The target is a histidine kinase from Lysobacter, possibly a single domain of it.

Target sequence: MSVPLDDATERQWRHGLRNELNVITMAVSTALAMLDHGAEPERIREHLKRAEAGCKRCRTMVMDPRDAAEHP

Starting antibody Fv, numbered sequentially along each chain: VH: EVQLVQSGAEVKKPGESLKISCKGSGYNDTYGLLGWVRQMPGKGLEWMGIILIYRSLSRYSPSFQGQVTISADKSISTAYLQWSSLKASDTAMYYCARDLKDHDDFGEFDYWGQGTLVTVSS VL: QSVLTQPPSVSGAPGQRVTISCTGSSSNIGDDDYVHWYQQLPGTAPKLLIYGNKNRPSGVPDRFSGSKSGTSASLAITGLQSEDEADYYCQSADTQTYLAVFGGGTKLTVL

Computed backbone of the complex, before any changes:
Amino acid sequence: MSVPLDDATERQWRHGLRNELNVITMAVSTALAMLDHGAEPERIREHLKRAEAGCKRCRTMVMDPRDAAEHP
Amino acid sequence: EVQLVQSGAEVKKPGESLKISCKGSGYNDTYGLLGWVRQMPGKGLEWMGIILIYRSLSRYSPSFQGQVTISADKSISTAYLQWSSLKASDTAMYYCARDLKDHDDFGEFDYWGQGTLVTVSS
Amino acid sequence: QSVLTQPPSVSGAPGQRVTISCTGSSSNIGDDDYVHWYQQLPGTAPKLLIYGNKNRPSGVPDRFSGSKSGTSASLAITGLQSEDEADYYCQSADTQTYLAVFGGGTKLTVL
Repeated sequence: MSVPLDDATERQWRHGLRNELNVITMAVSTALAMLDHGAEPERIREHLKRAEAGCKRCRTMVMDPRDAAEHP
Repeated sequence: EVQLVQSGAEVKKPGESLKISCKGSGYNDTYGLLGWVRQMPGKGLEWMGIILIYRSLSRYSPSFQGQVTISADKSISTAYLQWSSLKASDTAMYYCARDLKDHDDFGEFDYWGQGTLVTVSS
Repeated sequence: QSVLTQPPSVSGAPGQRVTISCTGSSSNIGDDDYVHWYQQLPGTAPKLLIYGNKNRPSGVPDRFSGSKSGTSASLAITGLQSEDEADYYCQSADTQTYLAVFGGGTKLTVL
């Protein structure tokens, strides 16, 4: 049975998760701007890969909040 | 020729608001990033944040989150840095810099504005 | 204080080689992170000197070189000249997080 996060740890976890969502948003928005301006597909792919990696980190943070709060 | 032209020097009092600008020309306004950099008198360069002008999407350095607002008007290729209430500690030179991505997106800033000196004193 | 550490000053005589270090951590100068270098001459805006660890923009002499190893980067200047007297900044550019930070800066004095 897992132990609930205390308030300070939960705030650090939420802060970390918010930071990852901001990375995802920037990566997706950059890729969209590149697509609108006809950038080479491989450059667009690089930003989309960063977004995908951010999503995976978010998933991990949700599955192990205590570890995520201690390692931003 | 790529140019970043910043608004002129400002002399302000504590508590006043201020919005300074950085207008770009000589390049396609594309997916490049524009950053704002602070340099306090006699001190080093400090990253404040970036904006993707085309999407008006900003990301701030942790030290500056909630302290300033970075915005843009893509129709005139202009980015802004704004304070709602200036403090004496905001006295500094402010540079804009552009990442125009002639190559891989490394996050380097290859073009810089001339700087805007902001002096805040009572 | 910045998270990237540079010596506050370095000096050398004309013709000598100097190096400027930039020390970080795995969170800002890791395997996926790039380091850039800027030169700021007195009274002027910074100028890009080295990008992506080791690349020179057009117009930068080959006596300027950059490298990265582990969590540290280095700028080397050979054939030191009086016009090299300036402030030098490293910057990390974490392409995975869109986070960047400058080093504290190094004042180069030519003796």

The structures and binding effects described here may be plausible, but all are computed rather than measured.

## Round 1: Light-chain T95K+T97M

Q: In CDR-L3, Thr95 hydrogen-bonds through its backbone to target Arg50, and Thr97 only grazes target Val23. What does T95K+T97M do?

A: It gives a far better predicted binder, which becomes the working design. Lys95 keeps the backbone bond and lies against Arg50 despite their like charges, while Met97 rests on Val23. Heavy-chain Ser58 and Arg59 also gain hydrogen bonds to target Asn22. The longer side chains probably improve the fit, but this round cannot divide the credit.

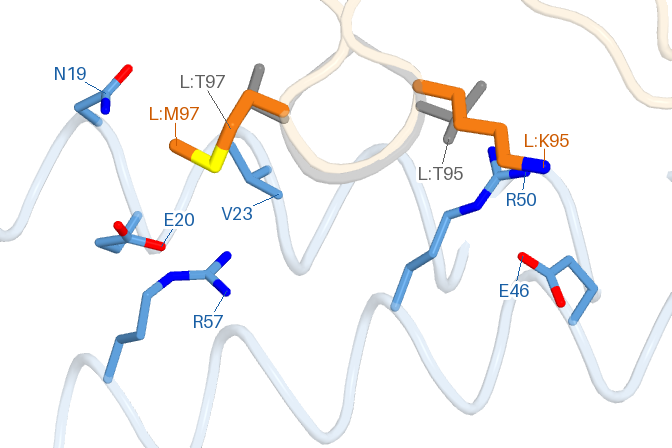
Light-chain T95K+T97M, with old side chains gray, new ones orange, and target residues, including Val23 and Arg50, blue. The close-ups each come from a single predicted structure, whose polar contacts are dashed; the text counts only contacts that most of the models share.

## Round 2: Light-chain K95T

Q: Lys95 touches target Arg50, bringing two positive charges together. What happens when K95T restores threonine?

A: The variant is inferior by the score, so Lys95 stays. The backbone bond survives but the packing goes, suggesting that contact along lysine's long side chain outweighs the repulsion.

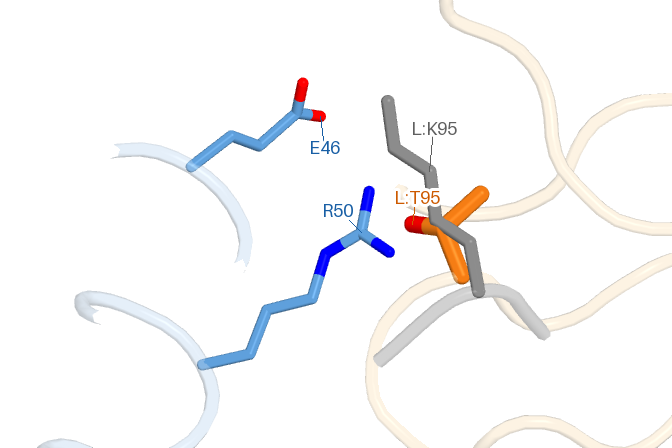
Light-chain K95T beside target Glu46 and Arg50.

## Round 3: Light-chain Y98Q

Q: Tyr98 in CDR-L3 contacts target Val23, Met26, Ala27, His47 and Arg50, and hydrogen-bonds to His47. How does Y98Q fare?

A: It is a far poorer predicted binder, with no reliable placement on the target. Glutamine can form hydrogen bonds, but presumably cannot replace a broad ring that holds its polar group in position.

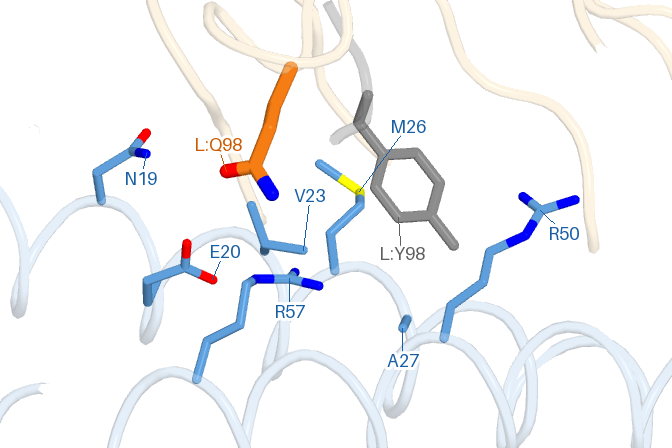
Light-chain Y98Q overlaid on the earlier pose, near target Val23, Met26, Ala27 and Arg50.

## Round 4: Heavy-chain L57I

Q: Leu57 in CDR-H2 sits against target Thr25 and Met26. What comes of L57I?

A: Superior by the score, this variant becomes the working design. Ile57 keeps both contacts and adds target Ser29. Branching nearer the backbone may suit this helical surface while preserving size and hydrophobicity.

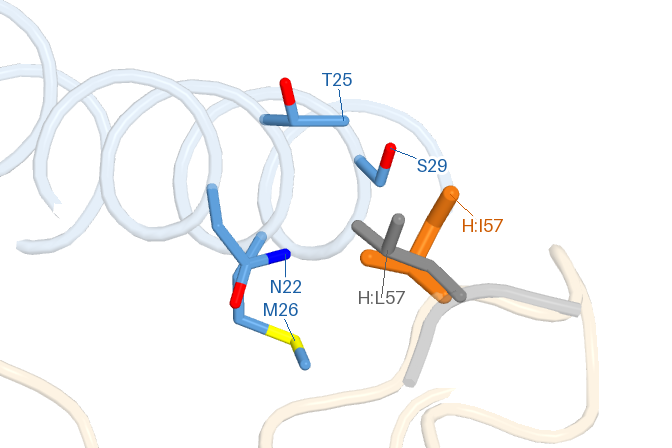
Heavy-chain L57I with target Thr25, Met26 and Ser29.

## Round 5: Light-chain M97W

Q: Met97 rests on target Val23. What follows from M97W?

A: The result is a much poorer predicted binder, and its bound arrangement is uncertain. A bulky, rigid indole may not fit where flexible methionine does.

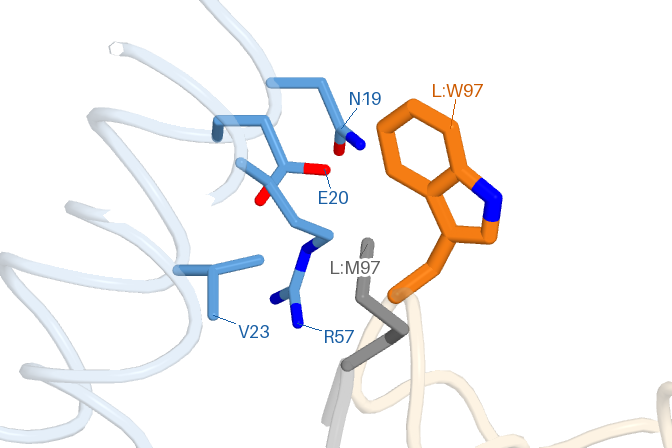
Light-chain M97W overlaid on the earlier pose, near target Glu20 and Val23.

## Round 6: Heavy-chain R59T + light-chain M97F

Q: Heavy-chain Arg59 in CDR-H2 hydrogen-bonds to target Asn19 and Asn22 and leans on the latter; light-chain Met97 meets target Val23. What does R59T+M97F do?

A: By the score it is far inferior, and no dependable complex emerges. Threonine may be too short to reach the asparagines, or phenylalanine too rigid for its site. Neither change can be blamed individually, and both are dropped.

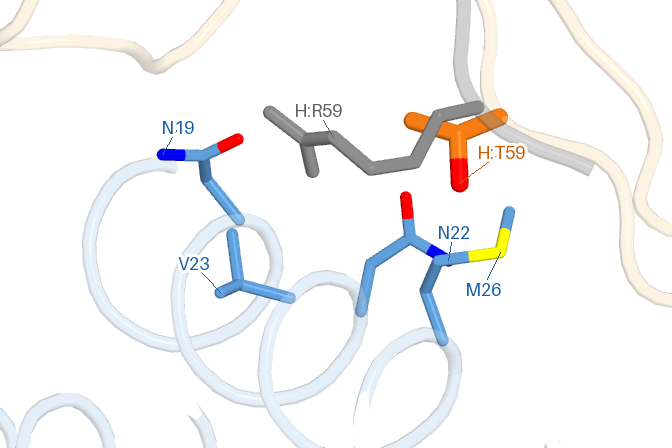
Heavy-chain R59T overlaid on the earlier pose, near target Asn19 and Asn22.

## Round 7: Light-chain Y98F

Q: Tyr98 combines broad packing with a hydrogen bond to target His47. What happens when Y98F removes its hydroxyl?

A: The design becomes a far poorer predicted binder and cannot be placed with confidence. The hydroxyl appears important, probably through its bond to His47.

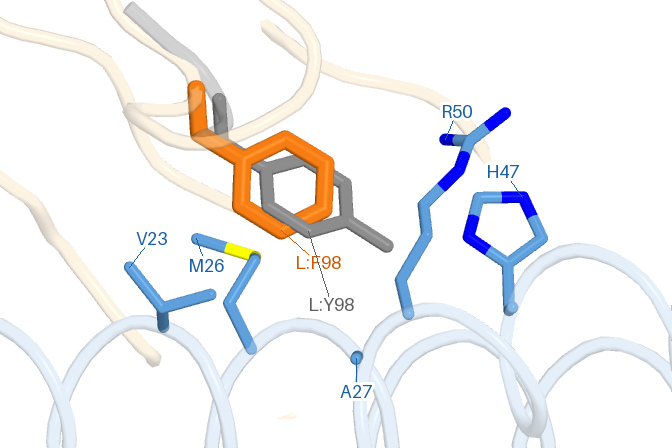
Light-chain Y98F overlaid on the earlier pose, near target Met26, His47 and Arg50.

## Round 8: Heavy-chain L33Y

Q: Leu33 in CDR-H1 just brushes target Met26. How does L33Y compare?

A: It is a better predicted binder and takes over as the working design. Tyr33 lies against target Met26 and Thr30 and hydrogen-bonds to Thr30, although heavy-chain Arg59 loses its packing with target Asn22. The ring likely fills space that leucine leaves open.

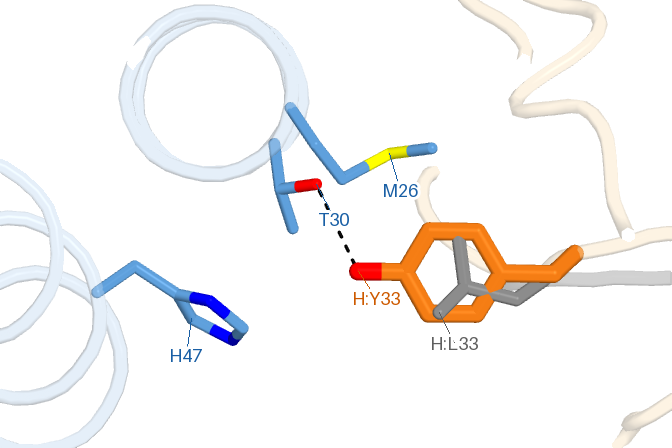
Heavy-chain L33Y with target Met26, Thr30 and His47.

## Round 9: Heavy-chain Y33F

Q: Tyr33 touches target Met26 and Thr30, hydrogen-bonding to the latter. What is the effect of Y33F?

A: The two are about level by the score, and Tyr33 stays. Phe33 keeps both packing contacts without the bond, so the ring seems to supply the benefit. Unlike at light-chain 98, the hydroxyl looks optional.

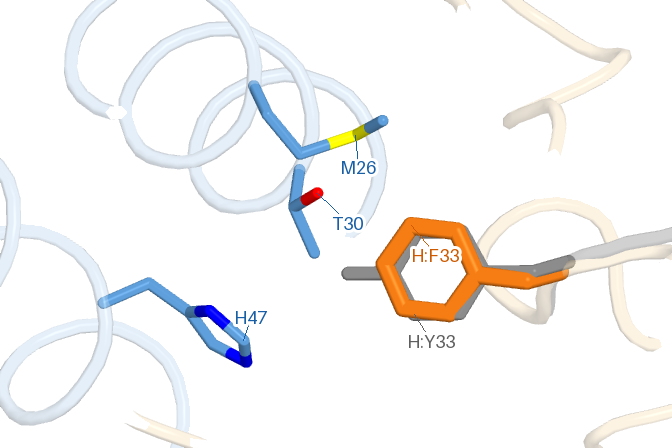
Heavy-chain Y33F with target Met26, Thr30 and His47.

## Round 10: Light-chain Y98L

Q: Tyr98 spans target Val23, Met26, Ala27, His47 and Arg50. How does the aliphatic change Y98L fare?

A: This variant is far inferior by the score. Leu98 reaches only Met26 and Arg50, with no bond to His47. Light-chain Lys95 and Met97 lose their packing with Arg50 and Val23, and new contacts from Met97 and heavy-chain Arg59 apparently do not compensate. The site seems to need tyrosine's reach and hydroxyl together.

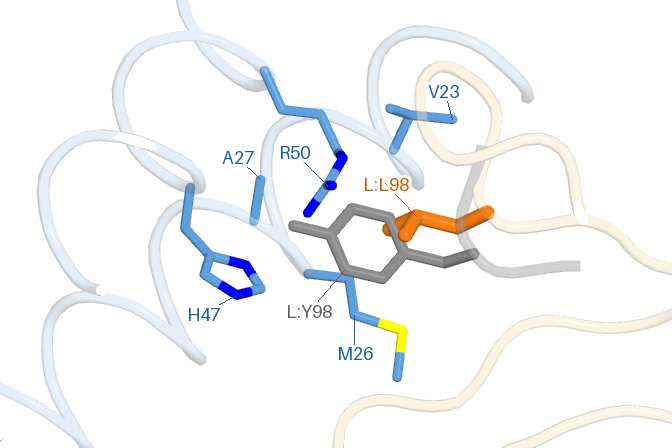
Light-chain Y98L among target Val23, Met26, Ala27, His47 and Arg50.

## Round 11: Heavy-chain Y54H

Q: Tyr54 in CDR-H2 contacts target Ala33, Asp36 and His37, and hydrogen-bonds to Asp36. What does Y54H do?

A: It yields a comparable predicted binder, leaving the working design unchanged. His54 makes no consistent contact with the target, so the contacts do not explain the tie.

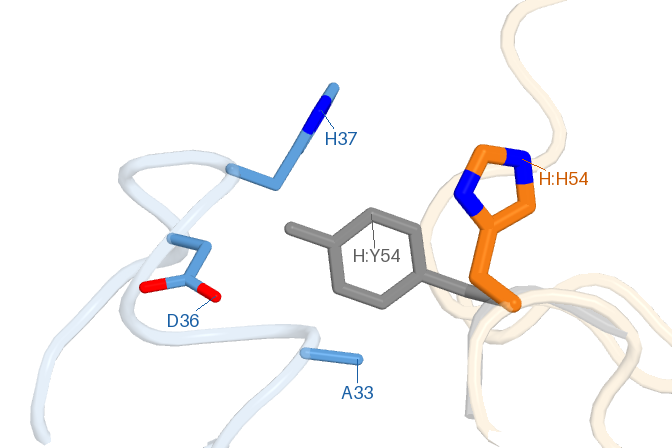
Heavy-chain Y54H near target Ala33, Asp36 and His37.

## Round 12: Heavy-chain Y31V

Q: Tyr31 in CDR-H1 covers target Ala33, Met34, His37 and Ala39, and hydrogen-bonds to target Arg43. What comes of Y31V?

A: The score is about the same, and Tyr31 is retained. Val31 still meets Ala33, Met34 and His37, which suggests that the loop contact at Ala39 and the bond to Arg43 add little.

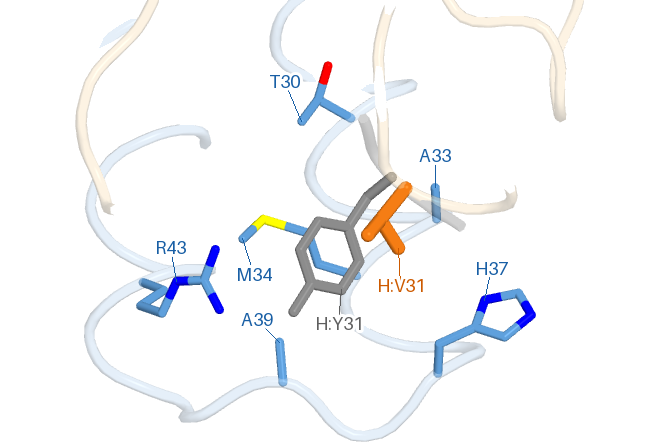
Heavy-chain Y31V with target Ala33, Met34, His37, Ala39 and Arg43.

## Round 13: Heavy-chain Y54T

Q: Y54T removes the ring that lies against target Ala33, Asp36 and His37. How does the design respond?

A: As a predicted binder it is roughly equal, so Tyr54 remains. Thr54 scarcely reaches Ala33, while heavy-chain Lys101 gains contact with target Met34. Together with Y54H, this suggests that the tyrosine's contacts are dispensable.

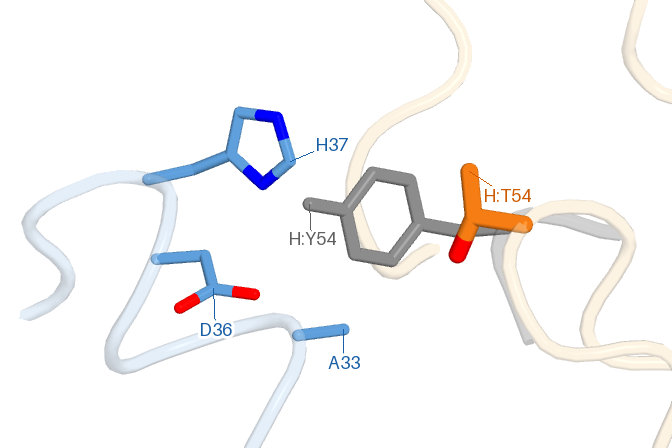
Heavy-chain Y54T near target Ala33, Asp36 and His37.

## Round 14: Heavy-chain R55I

Q: Arg55 in CDR-H2 lies along target Ser29 and Leu32. What happens with R55I?

A: A far poorer predicted binder results, with no trustworthy bound structure. Isoleucine may lack the necessary reach or flexibility, though arginine's modest contacts do not explain so large a loss.

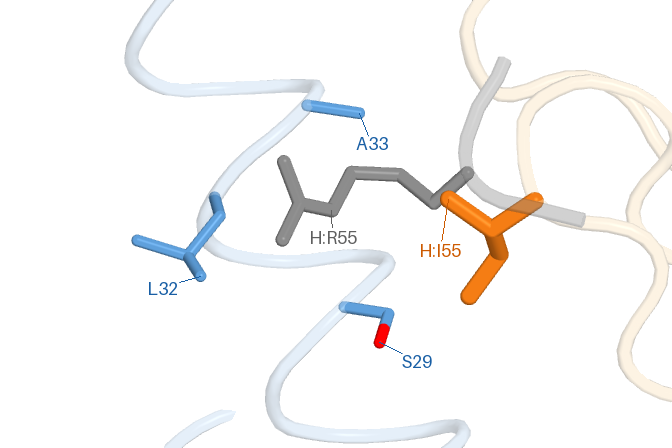
Heavy-chain R55I overlaid on the earlier pose, near target Ser29 and Leu32.

## Round 15: Heavy-chain L52T

Q: Leu52 in CDR-H2 sits against target Ser29 and Thr30. How does L52T compare?

A: It is inferior by the score and is set aside. Thr52 trades that packing for a hydrogen bond to Ser29. Heavy-chain Ser58 and Arg59 lose their bonds to target Asn22, although Arg59 regains packing there. The new bond probably cannot repay these losses.

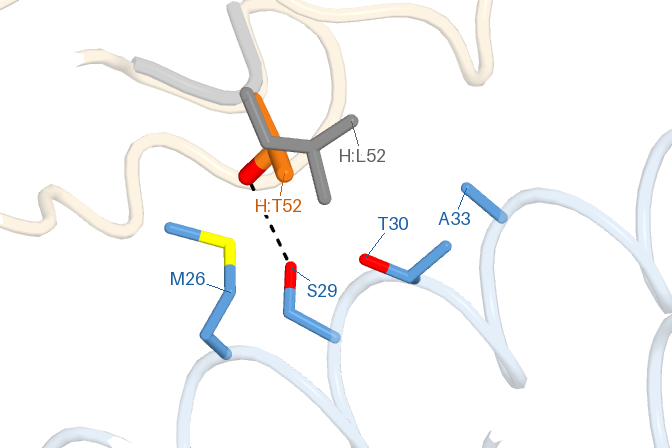
Heavy-chain L52T near target Ser29 and Thr30.

## What the predictions favor

The best design of the series combines light-chain T95K+T97M with heavy-chain L33Y+L57I and is a far better predicted binder than the start.

Its sequence: VH: EVQLVQSGAEVKKPGESLKISCKGSGYNDTYGYLGWVRQMPGKGLEWMGIILIYRSISRYSPSFQGQVTISADKSISTAYLQWSSLKASDTAMYYCARDLKDHDDFGEFDYWGQGTLVTVSS VL: QSVLTQPPSVSGAPGQRVTISCTGSSSNIGDDDYVHWYQQLPGTAPKLLIYGNKNRPSGVPDRFSGSKSGTSASLAITGLQSEDEADYYCQSADKQMYLAVFGGGTKLTVL

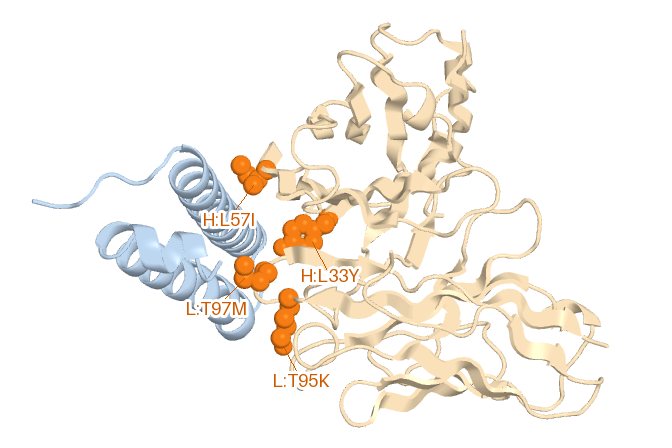
The whole final complex, with the target pale blue, the binder pale orange, and side chains that differ from the start as orange spheres.

The predictions favor close packing against the target's helices. On the light chain, they call for Tyr98 with its hydroxyl at target His47, flexible Met97 against target Val23, and long Lys95 alongside target Arg50. On the heavy chain, they favor an aromatic ring at 33 and hydrophobic Leu52 and Ile57 over the target stretch from Thr25 to Thr30, with Arg55 beside target Leu32.

Heavy-chain Arg59 forms modelled hydrogen bonds but is never changed alone, and the salt bridge from heavy-chain Asp105 to target Arg50 is untested. Heavy-chain 31 and 54 tolerate the smaller residues tried.

The predictions argue against replacing light-chain Tyr98, placing a bulky ring at light-chain 97, using isoleucine at heavy-chain 55, or giving up packing for threonine at light-chain 95 or heavy-chain 52.